# Mutating a nanobody against an Acinetobacter Sel1 repeat protein

A tryptophan offers its broad indole ring from a helix of our target, a Sel1 repeat family protein from Acinetobacter. Around it lie aliphatic side chains, an arginine and a loop.

Target sequence: MSYQRAKYFEHLALNTFSKYPTALTESDETNQRNAIWYFLNAALQGYSTAQFKLGMLYLNGQLGLDPNETKAEMWLNLAANQGHSEALDVLNQLQSHYS

Starting nanobody: EVQLVESGGGLVQPGGSLRLSCAASGRTSSIIVMAWYRQAPGKGRELVAGIFLDSLPEYADSVKGRFTISRDNAKNTLYLQMNSLRPEDTAVYYCVAKVDPRGPGPFSSEDDFDYWGQGTLVTVSS

Here is the predicted structure of the unmutated complex.
């Protein structure tokens, strides 16, 4: 429930913002907050997909979040500890340091 | 358990500025929303500004462009920079915190906030 609601509001924030920029600033912020709110709810319930998503949102500074690698790694580790393979891949990439 | 202590209130002339601080202590890592509420004499409490997850602020329409909310995670302190103050900003300002994700959003109701400070008085008078 919470993860599906999060995806719904994420979809609204991304699509509405691109079509109606002047009329939608408040709507976009509200949809972004709602998306993060429900992703957080799902992640706190232990859903590894939501933990992975929240980790990536922090890593990339998406949906209005400031980039935060420490919080990103915290959420990604929770997902990886539950067997989420993409979360583990991202954590390994962060440690490898391409140049 | 979280404790919230406000400071920075005082008397200021219209057009002046104040900066409110709210020091959080205790189990502060559990806080997901912090906000400022205010209560003017004879009025109910109203949301002034809030911040969700350190990055997602919201402002009451009456303070947009004049007030700025921010949070210093290293000091566990919430700030409210209040500029261009007006007599109608006169109120007791309360720092509040939410640790459980209740309700349909981070700022949906004052009843969803788990912790309240004791308040700091701001008086804007000519």
């Amino acid at each position: 429930m919470s993860y599906q609601r999060a995806k719904y509001f994420e979809h609204l924030a991304l699509n509405t913002f691109s079509k109606y920029p002047t009329a939608l600033t408040e709507s976009d912020e509200t949809n972004q907050r709602n998306a993060i709110w429900y992703f957080l709810n799902a992640a706190l319930q232990g859903y590894s997909t939501a933990q992975f998503k929240l980790g990536m949102l922090y890593l990339n500074g998406q949906l209005g979040l400031d980039p935060n690698e420490t919080k990103a790694e915290m959420w990604l580790n929770l997902a990886a500890n539950q067997g989420h393979s993409e979360a583990l891949d991202v954590l390994n990439q962060l440690q490898s340091h391409y140049s | 358990e979280v404790q919230l202590v406000e400071s920075g209130g005082g008397l200021v002339q219209p057009g002046g500025s104040l900066r409110l601080s709210c020091a959080a202590s205790g189990r502060t890592s559990s806080i997901i929303v912090m906000a400022w509420y205010r209560q003017a004499p004879g009025k109910g409490r109203e949301l002034v500004a809030g911040i969700f997850l350190d990055s997602l602020p919201e402002y009451a329409d009456s303070v947009k462009g004049r007030f700025t909310i921010s949070r210093d995670n290293a000091k566990n302190t919430l700030y409210l920079q209040m500029n261009s103050l007006r007599p109608e900003d006169t109120a007791v300002y309360y720092c509040v915190a939410k640790v459980d994700p209740r309700g349909p959003g981070p700022f949906s109701s004052e009843d969803d906030f788990d912790y309240w400070g004791q308040g700091t008085l701001v008086t804007v008078s000519s």

Every structure and outcome here is a computed prediction, untested in the lab. Numbering is sequential along each chain rather than by an antibody scheme. All mutations are in the nanobody, and each variant is compared with the working design, the best so far.

## Proline 57 to lysine

What does lysine do at this CDR2 position?

Result: Computed binding goes up, and Lys57 joins the working design. Both residues only graze the target's Arg33, so the contacts do not explain the gain.

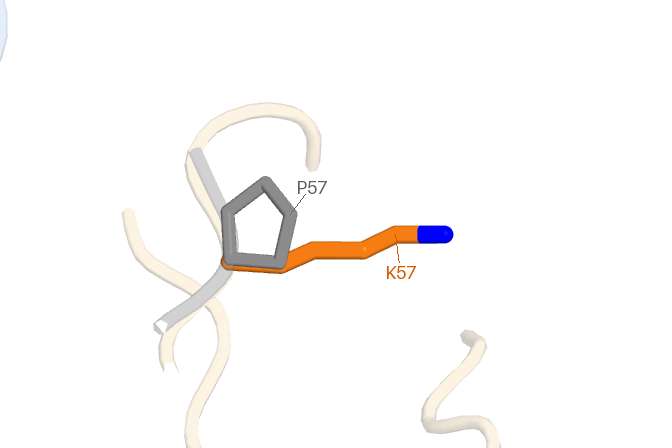
Proline 57 to lysine, with the old side chain gray and the new one orange; target residues, blue in other close-ups, are too distant to draw. In every panel, a dashed line is a polar contact in that particular model; only those that persist from model to model count as bonds in the text.

## Proline 106 to arginine

Can CDR3 take a long, charged side chain here?

Result: Computed binding drops sharply. Pro106 rests against the target's Trp37, while the arginine variant cannot be placed reliably. Proline's rigid ring probably both shapes the loop and suits the flat indole.

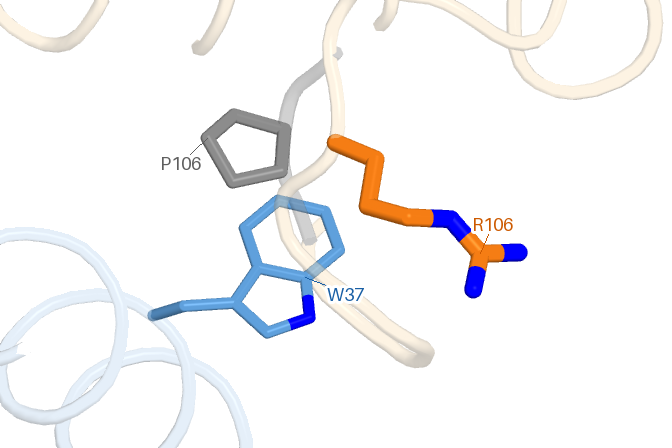
Proline 106 to arginine, overlaid on the earlier pose, with target Trp37.

## Serine 55 to methionine

How does a longer, greasier residue fare in CDR2?

Result: Computed binding goes far down. Ser55 touches the target's Leu65 and hydrogen-bonds to the backbone of its Asp66. Methionine yields no dependable complex, perhaps because it lacks serine's hydroxyl.

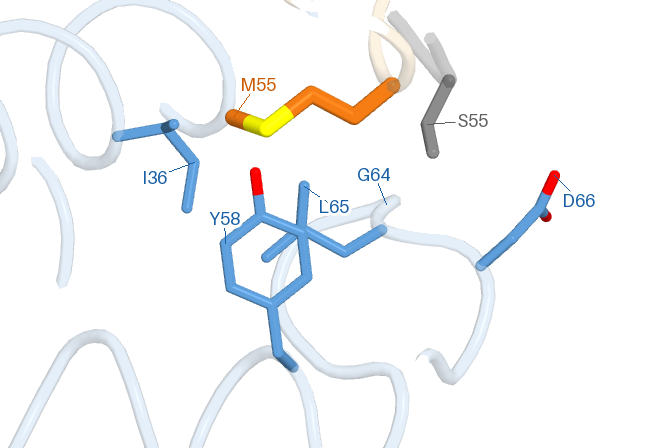
Serine 55 to methionine, with target Ile36, Tyr58, Gly64, Leu65 and Asp66.

## Glutamate 58 to lysine

What follows a charge reversal in CDR2?

Result: Computed binding rises, and Lys58 is carried forward. Glu58 forms a salt bridge with the target's Arg33. Lysine still lies against that arginine but brings like charges together, so the local contacts leave the improvement unexplained.

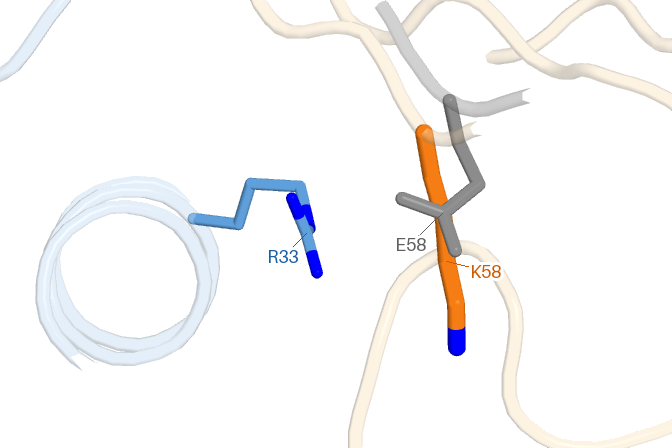
Glutamate 58 to lysine, with target Arg33.

## Glycine 103 to asparagine

What if this CDR3 glycine gains a side chain?

Result: Computed binding falls steeply. Gly103 makes a backbone hydrogen bond to the target's Trp37, and the variant has no trustworthy placement. The loop may need a conformation that glycine adopts most easily.

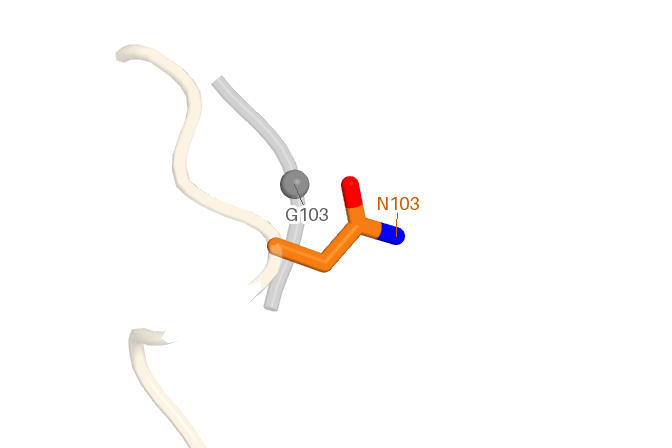
Glycine 103 to asparagine, with no target residue near enough to draw.

## Serine 55 to glycine

Does a smaller residue suit position 55?

Result: Computed binding goes down heavily. In the current working design, Ser55 hydrogen-bonds to the target's Gly64 backbone and touches its Leu65 and Asp66. Glycine leaves the complex uncertain. Since methionine also loses, the small hydroxyl side chain seems to matter.

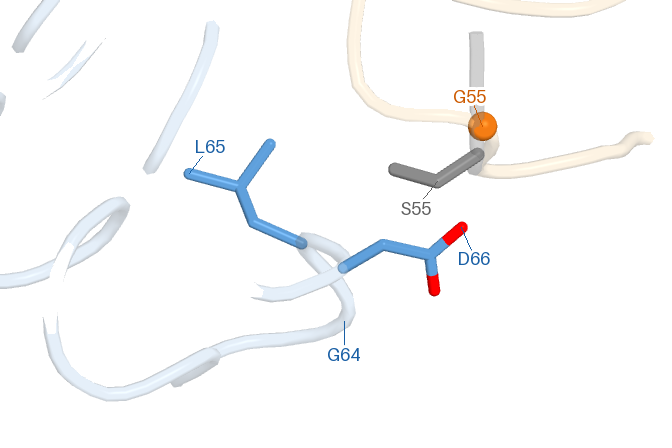
Serine 55 to glycine, overlaid on the earlier pose, with target Gly64, Leu65 and Asp66.

## Proline 106 to valine

Can compact, nonpolar valine stand in for proline?

Result: Computed binding goes down. Valine keeps the contact with the target's Trp37 and adds one with Arg33, but this apparently cannot make up for losing proline's ring.

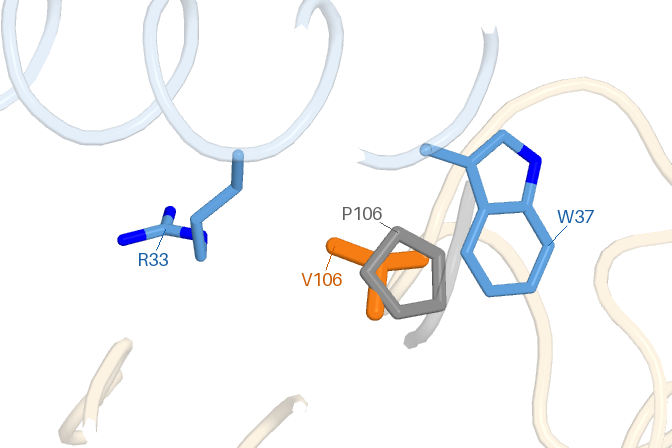
Proline 106 to valine, with target Arg33 and Trp37.

## Isoleucine 32 to tyrosine and aspartate 54 to alanine

How does an aromatic in CDR1 combine with removing a CDR2 charge?

Result: Computed binding falls a long way. Ile32 touches the target's Trp37 and Leu40, whereas tyrosine meets Leu40 and Leu44. Ala54 gives up aspartate's salt bridge to the target's Lys71. Either mutation, or both, could be responsible.

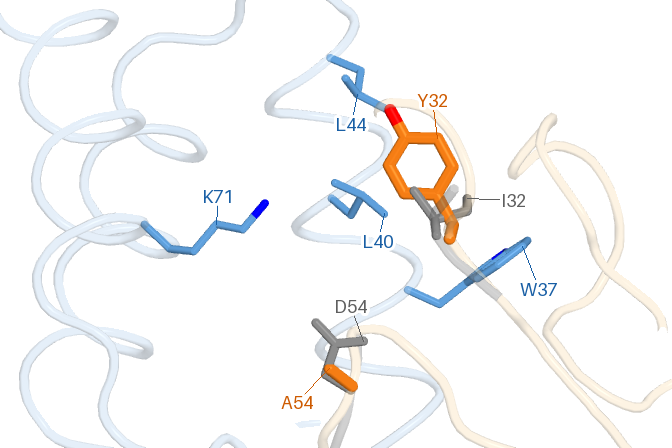
Isoleucine 32 to tyrosine and aspartate 54 to alanine, with target Trp37, Leu40, Leu44 and Lys71.

## Proline 106 to glutamine

What about a neutral, polar residue at 106?

Result: Computed binding is much lower. Proline's contact with the target's Trp37 gives way to an unresolved binding mode. Glutamine is uncharged, so charge alone is unlikely to explain the earlier loss with arginine.

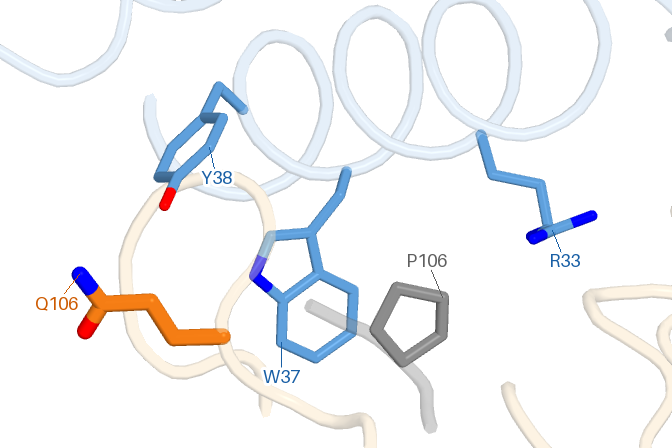
Proline 106 to glutamine, overlaid on the earlier pose, with target Arg33, Trp37 and Tyr38.

## Proline 106 to tyrosine

Does an aromatic ring serve here?

Result: Computed binding plunges. Tyrosine could in principle stack on the target's Trp37, where proline sits, yet no convincing complex emerges. Proline's compact shape and backbone constraint look more important than simply having a ring.

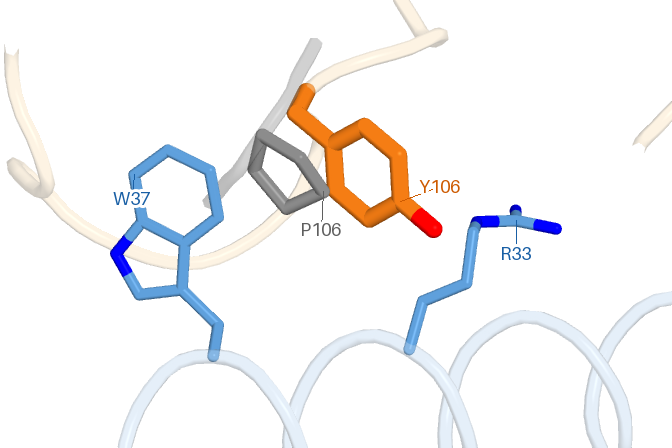
Proline 106 to tyrosine, with target Arg33 and Trp37.

## Phenylalanine 107 to asparagine

How does the next CDR3 position respond to a small amide?

Result: There is a large drop in computed binding. Phe107 lies against the target's Arg33, and the variant's position is uncertain. Aromatic faces pair well with arginine, an interaction asparagine probably cannot replace.

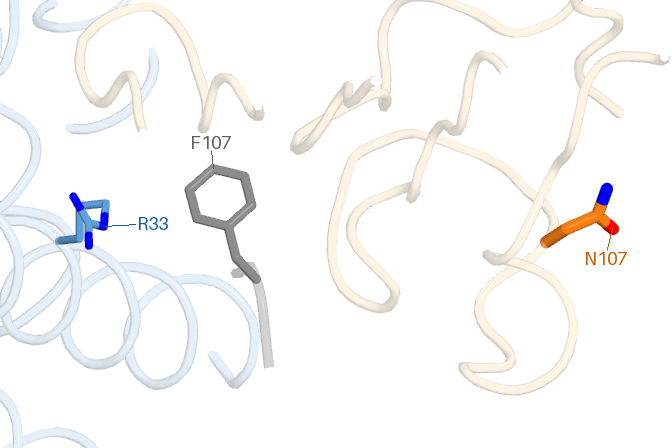
Phenylalanine 107 to asparagine, overlaid on the earlier pose, with target Arg33.

## Arginine 102 to asparagine and phenylalanine 107 to glycine

What happens when two CDR3 side chains shrink?

Result: Computed binding goes far down. Arg102 only brushes the target's Trp37, while Phe107 leans on its Arg33. The variant has no reliable placement. Losing the phenyl ring is a plausible cause, though this pair does not isolate it.

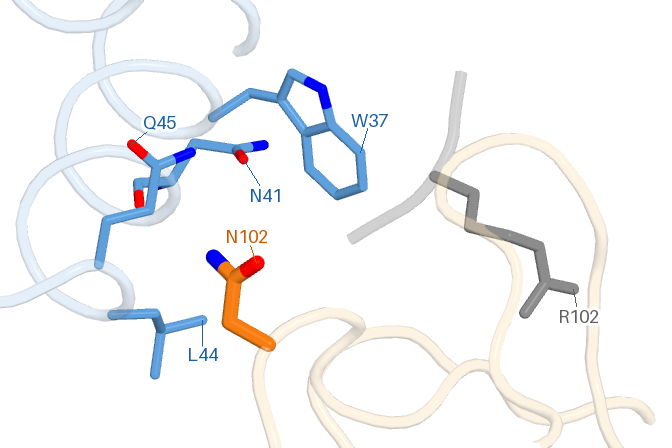
Arginine 102 to asparagine, overlaid on the earlier pose, with target Trp37, Asn41, Leu44 and Gln45.

## Lysine 98 to methionine and aspartate 100 to threonine

What comes of neutralizing two CDR3 charges?

Result: Computed binding goes up, and the working design takes both mutations. Met98 touches the target's Trp37, as lysine does, while neither residue at 100 makes a lasting target contact. Uncharged methionine may suit the indole better, but the credit belongs to the pair.

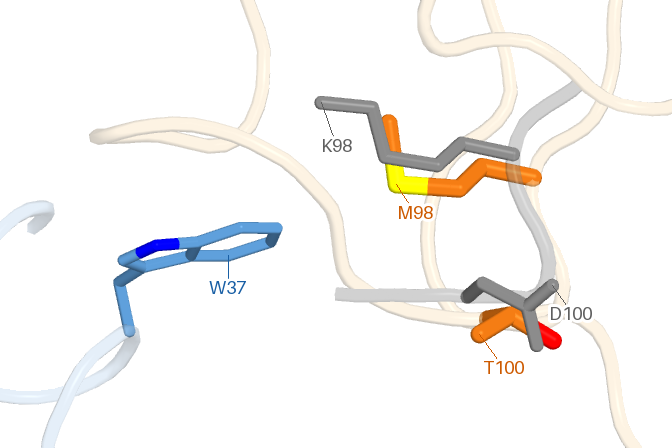
Lysine 98 to methionine and aspartate 100 to threonine, with target Trp37.

## Serine 55 to arginine and phenylalanine 107 to isoleucine

Can a CDR2 charge pair with a branched CDR3 residue?

Result: Computed binding drops steeply. The mutations remove the hydroxyl beside the target's Asp66 and the ring against its Arg33, and no clear binding mode remains. Both positions are sensitive on their own, so both may contribute.

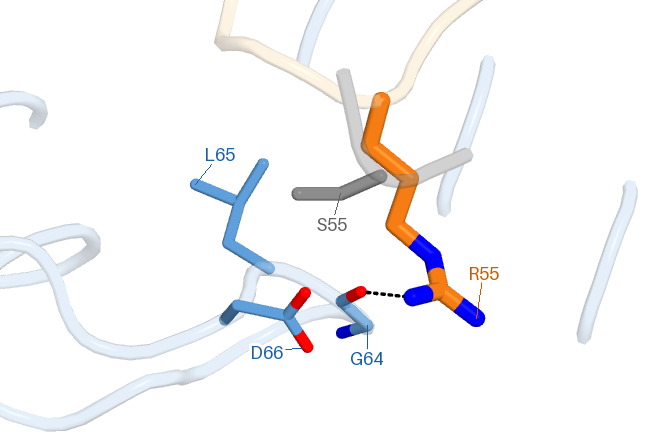
Serine 55 to arginine, with target Gly64, Leu65 and Asp66.

## Leucine 53 to tyrosine

How does a bigger side chain do at this CDR2 position?

Result: Computed binding ends up far lower. Leu53 nestles against the target's Leu40 and Leu65. Tyrosine reaches the target's Ile36, Leu40, Leu54 and Tyr58 and hydrogen-bonds to Trp75, but leaves Leu65. The nanobody's Leu56 also loses the target's Gln32, suggesting that the added bulk shifts CDR2.

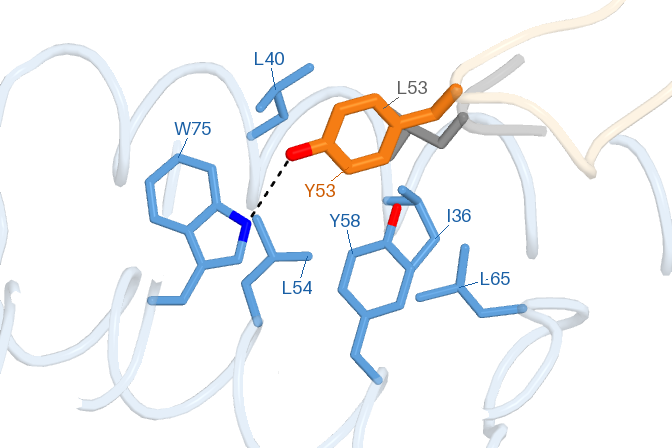
Leucine 53 to tyrosine, with target Ile36, Leu40, Leu54, Tyr58, Leu65 and Trp75.

## Phenylalanine 52 to leucine and proline 104 to aspartate

What do a smaller CDR2 hydrophobe and a CDR3 acid do together?

Result: Computed binding holds about level, and neither mutation is kept. Leu52 retains the target's Ile36 and Trp37 but loses Leu40. Asp104 preserves a backbone hydrogen bond to the target's Tyr38 and adds a salt bridge to Arg5. The nanobody's Leu53 and Ser55 both leave the target's Leu65, and the serine's hydrogen bond moves from Asp66 to Gly64. Gains and losses may cancel.

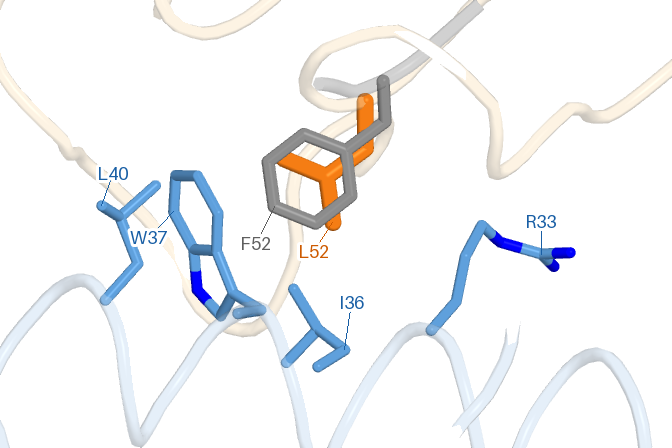
Phenylalanine 52 to leucine, with target Arg33, Ile36, Trp37 and Leu40.

## Serine 55 to valine and serine 109 to aspartate

What if CDR2 and CDR3 each trade a serine?

Result: Computed binding goes down sharply. Val55 still touches the target's Leu65 but loses the Asp66 hydrogen bond, and neither residue at 109 engages the target steadily. The nanobody's Leu53 and Leu56 also lose the target's Leu65 and Gln32, respectively. Earlier variants make position 55 the likelier cause, without proving it.

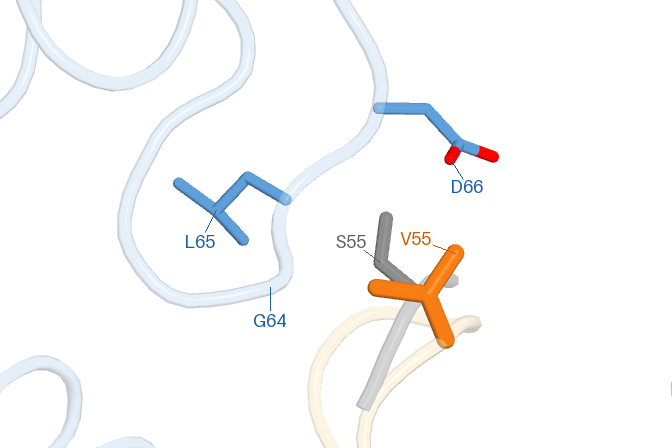
Serine 55 to valine, with target Gly64, Leu65 and Asp66.

## What this target wants

The best design combines proline 57 to lysine, glutamate 58 to lysine, lysine 98 to methionine and aspartate 100 to threonine. Its computed binding is far above the start's, and its interface is confidently predicted.

Final sequence: EVQLVESGGGLVQPGGSLRLSCAASGRTSSIIVMAWYRQAPGKGRELVAGIFLDSLKKYADSVKGRFTISRDNAKNTLYLQMNSLRPEDTAVYYCVAMVTPRGPGPFSSEDDFDYWGQGTLVTVSS

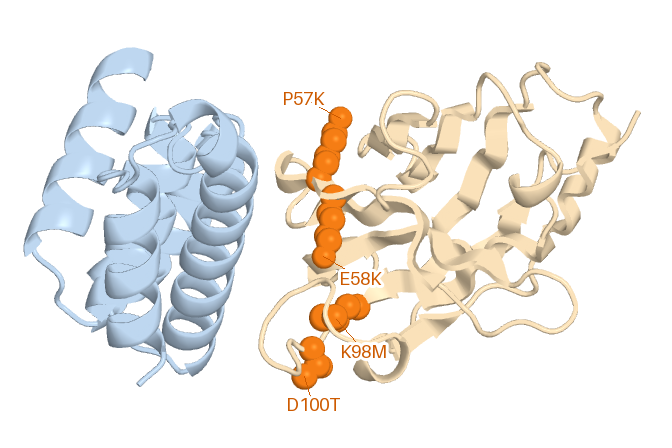
The final complex, with the target pale blue, the nanobody pale orange and side chains that differ from the start as orange spheres.

The predictions favor a nonpolar collar around the target's Trp37, supplied by the nanobody's Ile32, Phe52, Met98, Pro101 and Pro106. In CDR3, they prefer proline at 106, glycine at 103 for its backbone approach to Trp37, and an aromatic at 107 against the target's Arg33.

In CDR2, they favor leucines at 53 and 56 against the target's Leu65, and a small hydrogen-bonding serine at 55 for the backbone of that target loop. Lysines at 57 and 58 are preferred despite the target's nearby Arg33, with which Lys57 makes a backbone hydrogen bond in the final model.

The predictions argue against replacing the nanobody's Ser55, Gly103, Pro106 or Phe107, or enlarging Leu53 to tyrosine. On this surface, new contacts do not reliably raise computed binding, and preserving the fit of the loops appears to matter more.